Student: The target is a MafI family immunity protein from Pseudomonadota.

Target sequence: MDIKTKISRFGEGLKGRLEPSIIDYDLEYIGNNEIVLAFEMLCDHIANYNVKLRQDEYNQIICIVNELKLDLNERYQYINPERNP

Starting nanobody, numbered sequentially along the chain: EVQLVESGGRLVRTGGSLRLSCAASGFTFSDAWMGWFRQAPGKEREVVAAIDWNGRFTTHASFVKGRFTISRDNAKNTVYLQMNSLKPEDTAVYYCAAFEFPALAGGPGRRYWGQGTQVTVSS

Predicted structure:
Amino acid sequence: MDIKTKISRFGEGLKGRLEPSIIDYDLEYIGNNEIVLAFEMLCDHIANYNVKLRQDEYNQIICIVNELKLDLNERYQYINPERNP
Amino acid sequence: EVQLVESGGRLVRTGGSLRLSCAASGFTFSDAWMGWFRQAPGKEREVVAAIDWNGRFTTHASFVKGRFTISRDNAKNTVYLQMNSLKPEDTAVYYCAAFEFPALAGGPGRRYWGQGTQVTVSS
């Protein structure tokens, strides 16, 4: 499964906990080589709207961070379910 | 009525530094994410960097991380791109962008673009 599909499926799984139009906006240009921007906007909206992730969902985020070769920084700690009770 | 006006693009030598500015008006600047994109001739426009409404989160493309820094000054409605260690492959038109996210009640959101500023890096 390619990384664009992984991110899109992850975003679809949040509909009901995060406004669908925000998810659609974040992911609109993922096919235009804006993969990192799309993923990071989505993660930041998870934090900003205080969306509660399951641990398996957070593990998916960490896998995506590693696949995209991003730094595992403070951005991802705000959405960690163990840190954001 | 949204206006994004870039400035600061010019010719610089390899290894040089440059600071781009983007003055924004026509929207609530502190509610928007801002970004820098670039487009070289014959290439697709690409993300350079983006910054959230208060500067807490930034995004930098892997090809410019460590060399370029995005920042914002909400008191001046301005976003900046500090460009260091410039290379000829950084030659492009640089565009300021504003991300207007959807209203909760069903607005679709938009991206707004400036007209661009030319950066040229000579060998």

Tutor: Every structure and binding outcome here is a prediction, with no measurement behind it.

Student: The first design changes binder tryptophan 33 to tyrosine in CDR1, with alanine 105 to glutamate and glycine 109 to isoleucine in CDR3. Trp33 rests on target Met41 and Asp44, Gly109 grazes target Tyr25, and Ala105 has no stable partner. Would this outcompete the starting nanobody?

Tutor: Yes, it is predicted to, and it becomes the current lead. The binder shifts, with Tyr33 meeting target His45 and hydrogen bonding to target Asn48, as binder Asp52 now does too. Ile109 covers target Ser21 and Tyr25, while Glu105 brushes target Glu19. The new bonds and added nonpolar surface probably help, but no single change can take the credit.

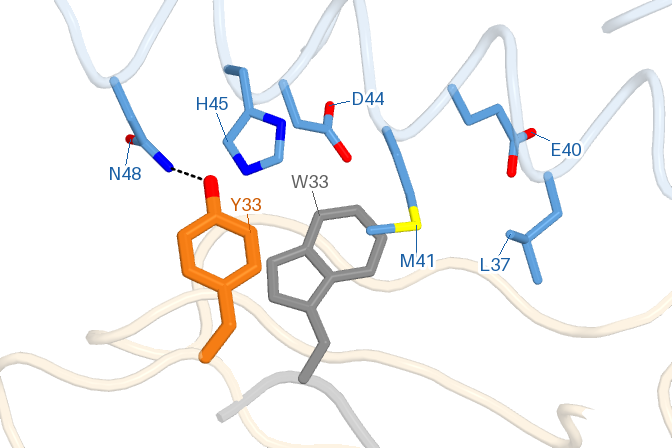
Tryptophan 33 to tyrosine, with the old side chain gray, the new one orange, and target residues including Met41, Asp44, His45 and Asn48 blue. These views use one predicted model apiece and draw its polar contacts as dashes; some don't hold up in repeat predictions, and the text doesn't count them.

Student: Next come alanine 103 to lysine and glycine 107 to serine. Ala103 skims target Glu19, and Gly107 has a backbone hydrogen bond to target Ser21. Which binds more tightly, this design or the current lead?

Tutor: This design, by prediction, so both changes carry forward. Lys103 has no lasting contact and Ser107 only brushes target Ser21, so the contacts don't explain the gain.

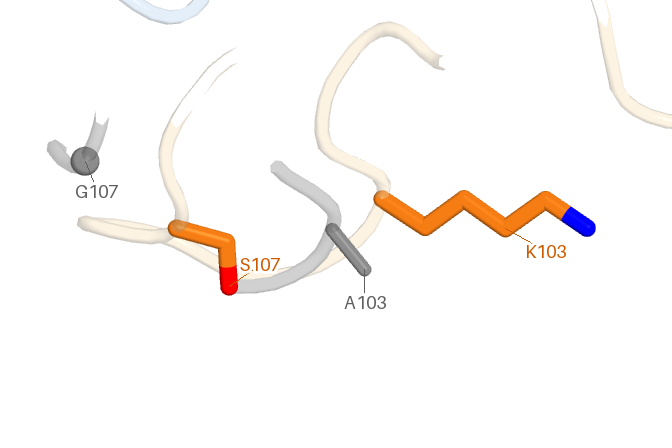
Glycine 107 to serine and alanine 103 to lysine.

Student: Binder Pro102 sits against target Glu19 and Ile22, its backbone bonding to target Tyr49, while Gly106's backbone bonds to target Glu19. What's the verdict on proline 102 to leucine with glycine 106 to lysine?

Tutor: Unfavorable: much weaker predicted binding. Neither new residue keeps hold of the target, and the binder moves. Proline's rigidity and glycine's backbone freedom may shape this part of CDR3.

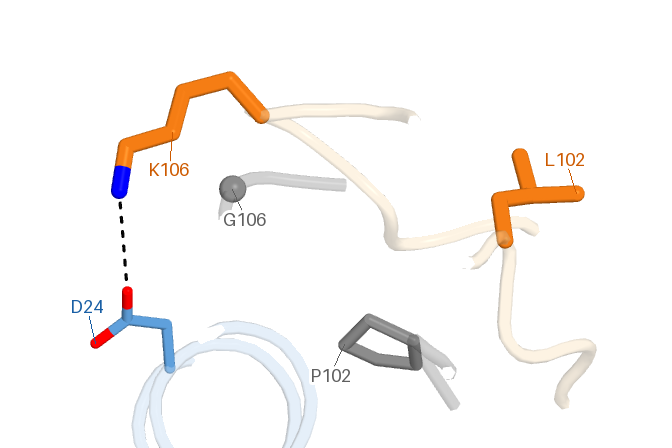
Proline 102 to leucine and glycine 106 to lysine near target Asp24, with the old binder overlaid on the new pose.

Student: In CDR2, Thr59 touches target Leu37, Glu40 and Met41, hydrogen bonding to that glutamate. Binder Glu105 grazes target Glu19. True or false: threonine 59 to aspartate with glutamate 105 to arginine would boost affinity.

Tutor: False; predicted affinity drops sharply. Asp59 gains a salt bridge to target Arg75 but lies near the target's acidic Glu40 and Asp44, making repulsion a likely cause. Arg105 only skims the surface.

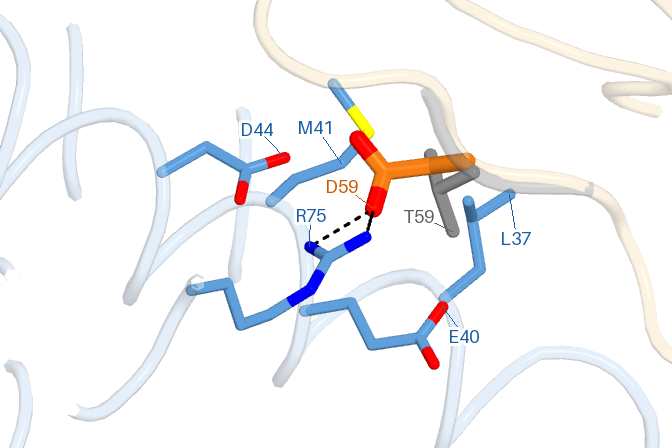
Threonine 59 to aspartate among target Leu37, Glu40, Met41, Asp44 and Arg75.

Student: Thr58's backbone bonds to target Arg75, and binder Phe101 lies against target Ile22, Tyr25 and His45. Would threonine 58 to isoleucine with phenylalanine 101 to leucine beat the current lead?

Tutor: No, it is expected to lose badly. Ile58 keeps the backbone bond, but Leu101 misses target Ile22, and binder Tyr33 trades its bond with target Asn48 for target Asp44. Leucine may underfill the ring's space.

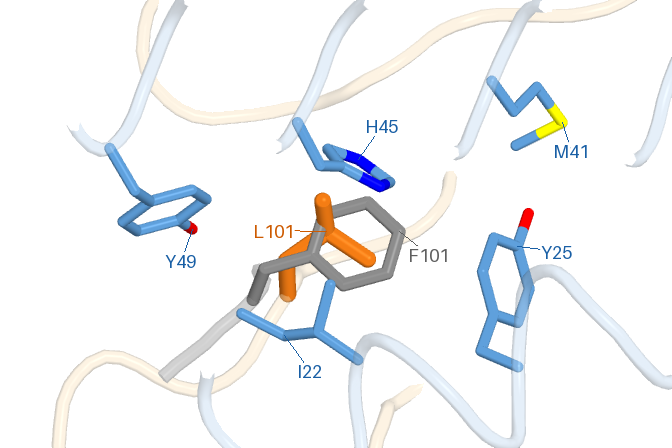
Phenylalanine 101 to leucine beside target Ile22, Tyr25 and His45.

Student: Now phenylalanine 57 to lysine in CDR2 and arginine 111 to phenylalanine in CDR3. Phe57 nestles among target Asp44, Ala47, Asn48, Arg75 and Tyr78, and Arg111 leans on target Tyr25. Which design binds more tightly?

Tutor: The current lead, by a wide predicted margin. The variant has no reliable placement on the target. Plausibly, a flexible, charged lysine can't replace a flat ring beside target Arg75, though Phe111 may also hurt.

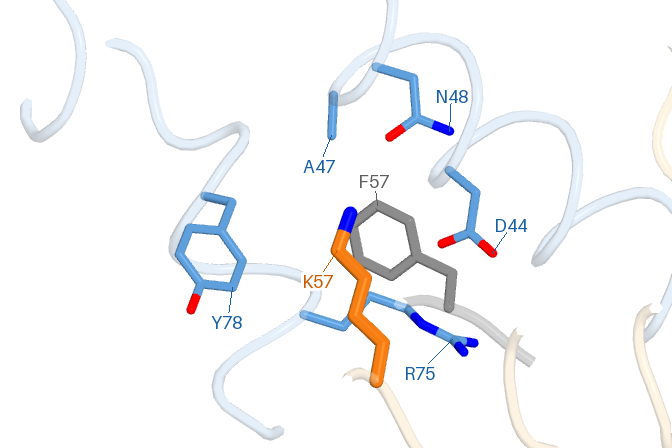
Phenylalanine 57 to lysine with target Asp44, Ala47, Asn48, Arg75 and Tyr78.

Student: What's the verdict on phenylalanine 57 to tyrosine, in that same niche, plus threonine 58 to asparagine, where the backbone bonds to target Arg75?

Tutor: Unfavorable: computed binding is far weaker, with no trustworthy bound structure. The niche may lack room for a hydroxyl, or Asn58 may disturb the loop.

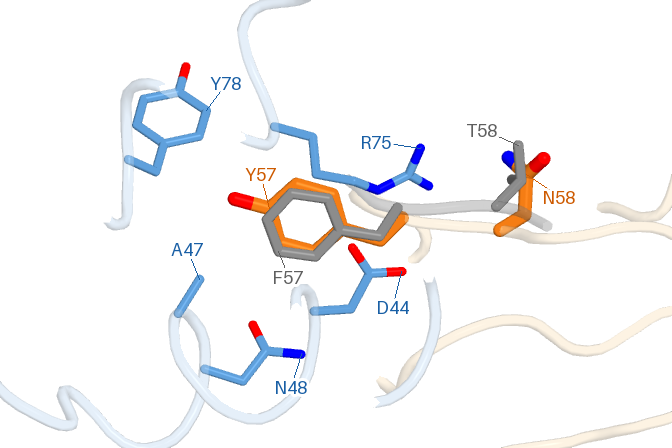
Phenylalanine 57 to tyrosine and threonine 58 to asparagine, with target Asp44, Arg75 and Tyr78.

Student: In CDR2, Asp52 hydrogen bonds to target Asn48, and Trp53 covers target Asn48 and Tyr49. Arg111 still touches target Tyr25. True or false: aspartate 52 to glutamine, tryptophan 53 to valine and arginine 111 to tryptophan would raise affinity.

Tutor: False; modelled affinity falls steeply. Trp111 keeps target Tyr25, but Gln52 bonds to the backbone of target Asp44 instead. Val53 hardly reaches target Asn48, which also loses its bond from binder Tyr33. That loosened grip probably matters.

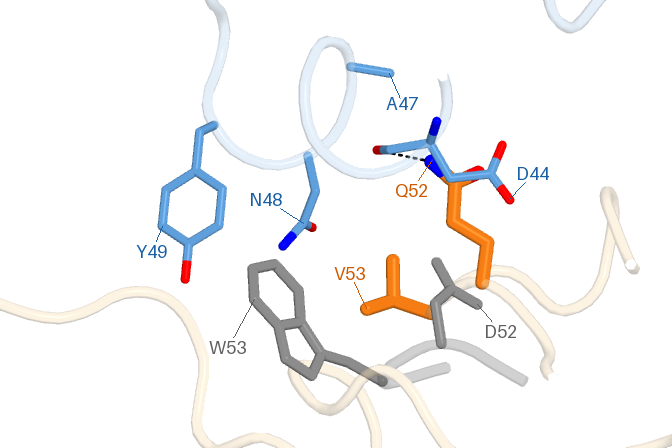
Aspartate 52 to glutamine and tryptophan 53 to valine, facing target Asp44, Ala47, Asn48 and Tyr49.

Student: Take threonine 59 to valine and phenylalanine 101 to tyrosine. The threonine bonds to target Glu40, and the ring contacts target Ile22, Tyr25 and His45. Would this outcompete the current lead?

Tutor: No, it is predicted to lose. Val59 keeps the packing but has no hydroxyl for the bond. Tyr101 bonds to target His45 but leaves target Tyr25. Either loss could explain it.

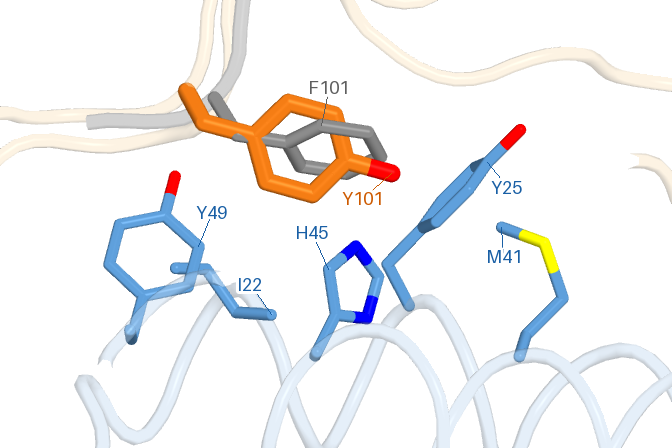
Phenylalanine 101 to tyrosine beside target Ile22, Tyr25 and His45.

Student: CDR2's Arg56 lies along target Tyr78, as Arg111 does along target Tyr25. Compare arginine 56 to proline plus arginine 111 to tyrosine with the current lead: which binds more tightly?

Tutor: The current lead is predicted to, by far. The variant finds no convincing pose. Proline may distort the backbone next to binder Phe57, although Tyr111 could share the blame.

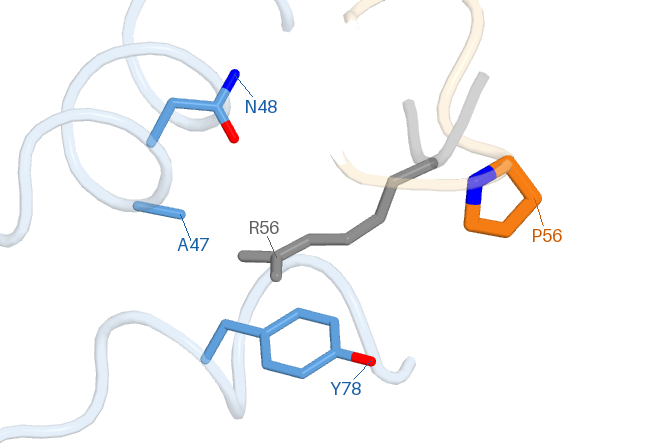
Arginine 56 to proline with target Ala47, Asn48 and Tyr78.

Student: Thr58 holds target Arg75 through its backbone, and CDR3's Phe99 touches target Tyr25. What's the verdict on threonine 58 to serine with phenylalanine 99 to isoleucine?

Tutor: Favorable: stronger predicted binding, making this the current lead. Both contacts persist, while binder Tyr33 adds a hydrogen bond to target His45 and binder Phe101 reaches target Met41. The smaller side chains may let their neighbors settle closer.

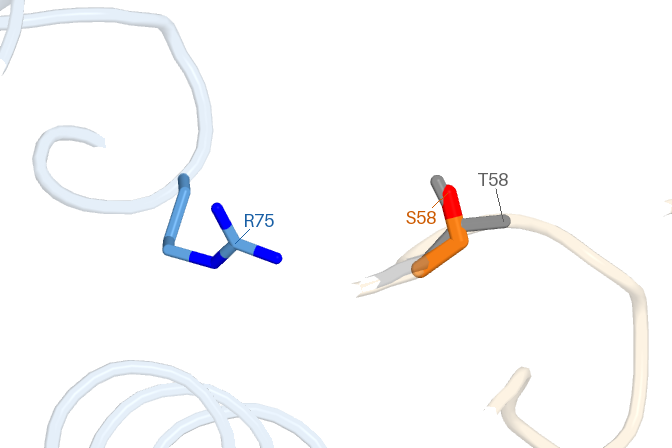
Threonine 58 to serine beside target Arg75.

Student: Asp52 bonds to target Asn48, and Ile99 rests on target Tyr25. True or false: aspartate 52 to leucine with isoleucine 99 to phenylalanine would boost affinity.

Tutor: False; expected affinity plunges, and the binder's placement becomes uncertain. Earlier leads dock with Phe99, so suspicion falls on Leu52, whose side chain can't hydrogen bond.

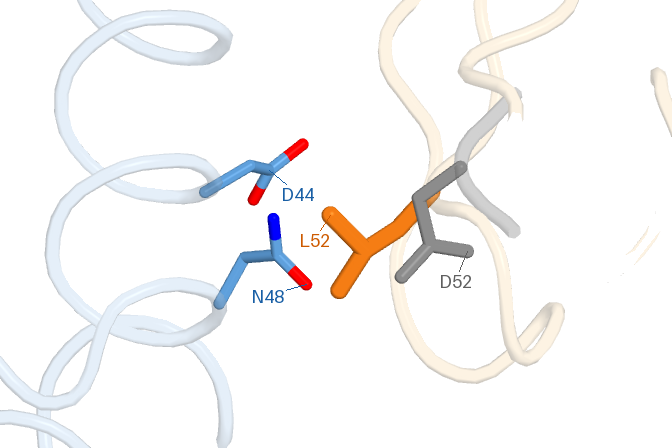
Aspartate 52 to leucine with target Asp44 and Asn48.

Student: Phe57 fills its niche by target Ala47 and Tyr78, while Phe101 spans target Ile22, Tyr25, Met41 and His45. Would phenylalanine 57 to serine with phenylalanine 101 to serine beat the current lead?

Tutor: No, it is predicted to lose heavily, and no dependable complex emerges. Serine is probably too small and polar to replace one or both rings.

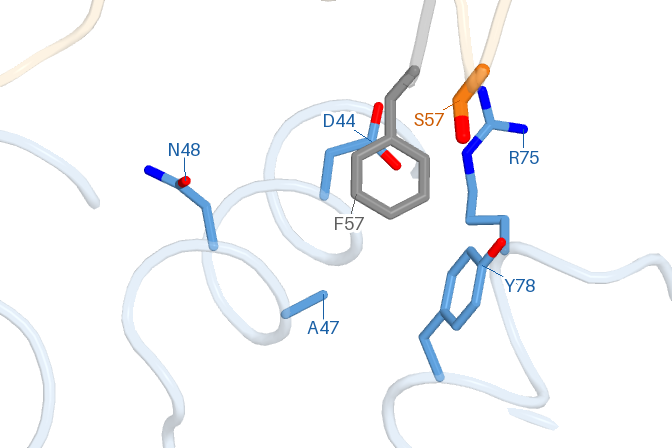
Phenylalanine 57 to serine with target Asp44, Ala47, Asn48, Arg75 and Tyr78.

Student: Consider tyrosine 33 to serine and arginine 56 to methionine. Tyr33 touches target Met41 and bonds to target His45 and Asn48; Arg56 contacts target Tyr78. Which design binds more tightly?

Tutor: The current lead, with much stronger modelled binding. Met56 retains target Tyr78, but Ser33 makes no consistent contact, suggesting that the tyrosine's reach is the larger loss.

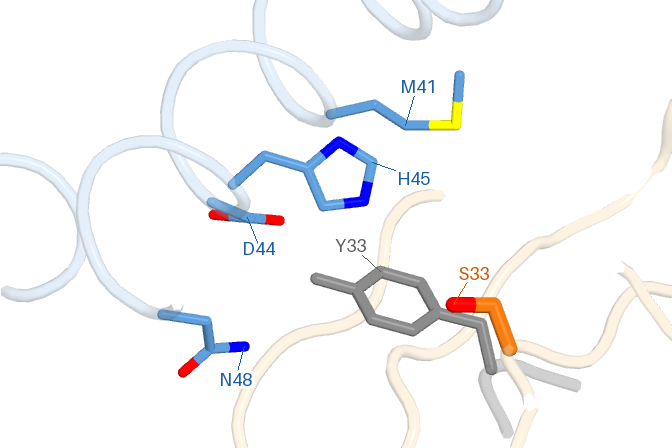
Tyrosine 33 to serine facing target Met41, Asp44, His45 and Asn48.

Student: Binder Leu104 has no regular partner, and Glu105 just brushes target Glu19. What's the verdict on leucine 104 to valine with glutamate 105 to lysine?

Tutor: Indifferent: no real change in predicted binding, so the current lead stays. Contacts remain minimal. Tolerance of a positive charge here also points toward Asp59 as the trouble in its earlier pairing with Arg105.

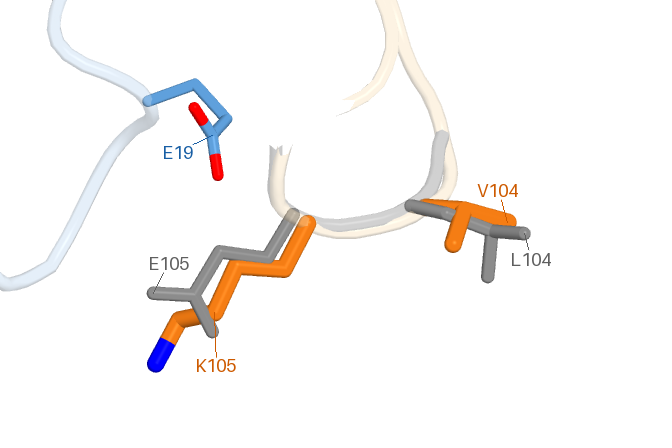
Glutamate 105 to lysine and leucine 104 to valine near target Glu19.

Student: Pro102 meets target Glu19, Ile22 and Tyr49, and Ile109 covers target Ser21 and Tyr25. True or false: proline 102 to threonine with isoleucine 109 to valine would raise affinity.

Tutor: False; computed affinity goes far down. Both new residues make only glancing contact, the pose moves, and binder Tyr33 loses target His45 and Asn48. Both designs replacing Pro102 shift, hinting that it braces the loop.

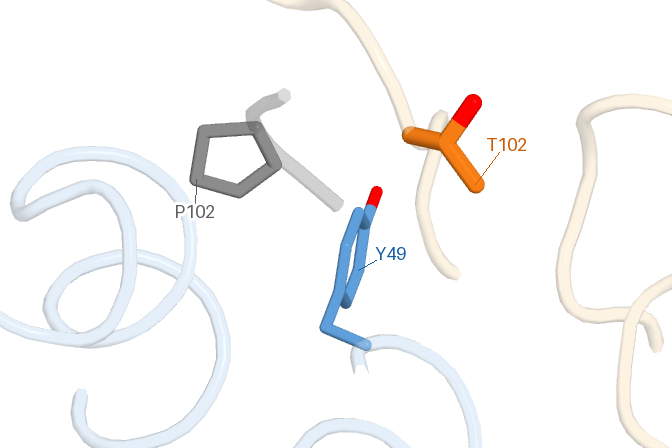
Proline 102 to threonine near target Tyr49, with the old binder overlaid on the new pose.

Student: With Asp52 bonded to target Asn48 and Arg56 against target Tyr78, would aspartate 52 to proline plus arginine 56 to glutamate outcompete the current lead?

Tutor: No, it is predicted to fall far behind. Pro52 only grazes target Asp44, and target Asn48 loses its bonds from binder positions 33 and 52. Glu56 bonds to target Tyr78 but approaches target Glu74. Lost bonds and charge repulsion may both contribute.

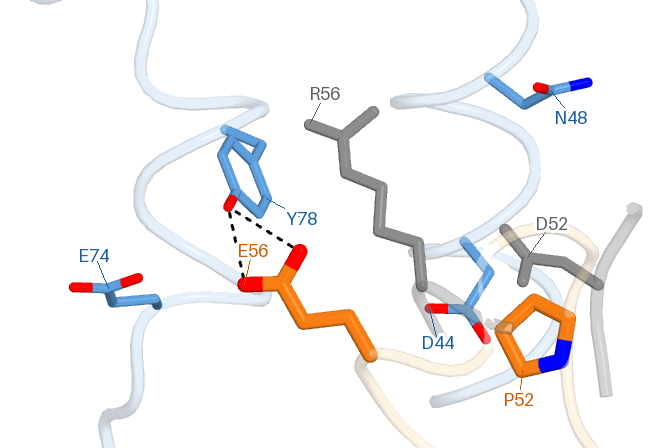
Arginine 56 to glutamate and aspartate 52 to proline, with target Asp44, Asn48, Glu74 and Tyr78.

Student: Which design is best overall?

Tutor: The one carrying Tyr33, Ser58, Ile99, Lys103, Glu105, Ser107 and Ile109. It has a confidently modelled interface and is predicted to bind far better than the start.

Its sequence: EVQLVESGGRLVRTGGSLRLSCAASGFTFSDAYMGWFRQAPGKEREVVAAIDWNGRFSTHASFVKGRFTISRDNAKNTVYLQMNSLKPEDTAVYYCAAIEFPKLEGSPIRRYWGQGTQVTVSS

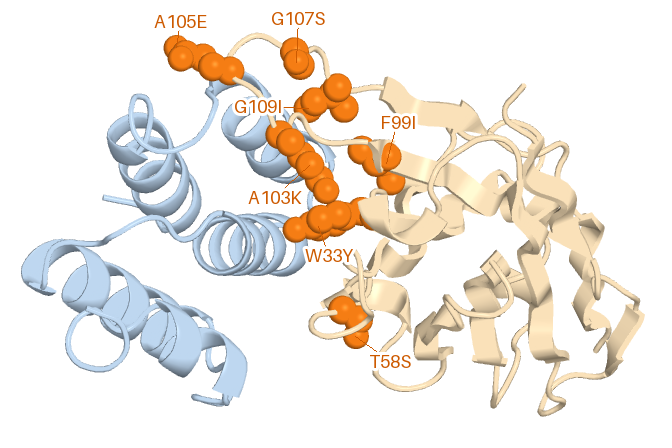
The final complex, target pale blue and binder pale orange, with side chains that differ from the start as orange spheres.

Student: So what does this target want from a binder?

Tutor: The predictions favor ring packing on its helices, secured by hydrogen bonds, though individual roles are inferred from grouped changes. Binder Tyr33 and Asp52 supply polar groups for target Asn48, with binder Trp53 lying over it. Phenylalanine suits binder position 57, by target Ala47 and Tyr78, and position 101, between target Ile22 and His45. Binder Thr59 offers both packing and a hydroxyl for target Glu40.

In CDR3, they favor isoleucines at 99 and 109 against target Tyr25, with Pro102 and Gly106 making backbone bonds. Binder position 58 also bonds through its backbone and does well with a small serine, while 104 and 105 look tolerant. They disfavor shrinking the rings at binder positions 33, 53, 57 and 101, adding hydroxyls to the two phenylalanines, putting proline at 52 or 56, and placing acidic side chains at 56 or 59, near the target's Glu74, Glu40 and Asp44.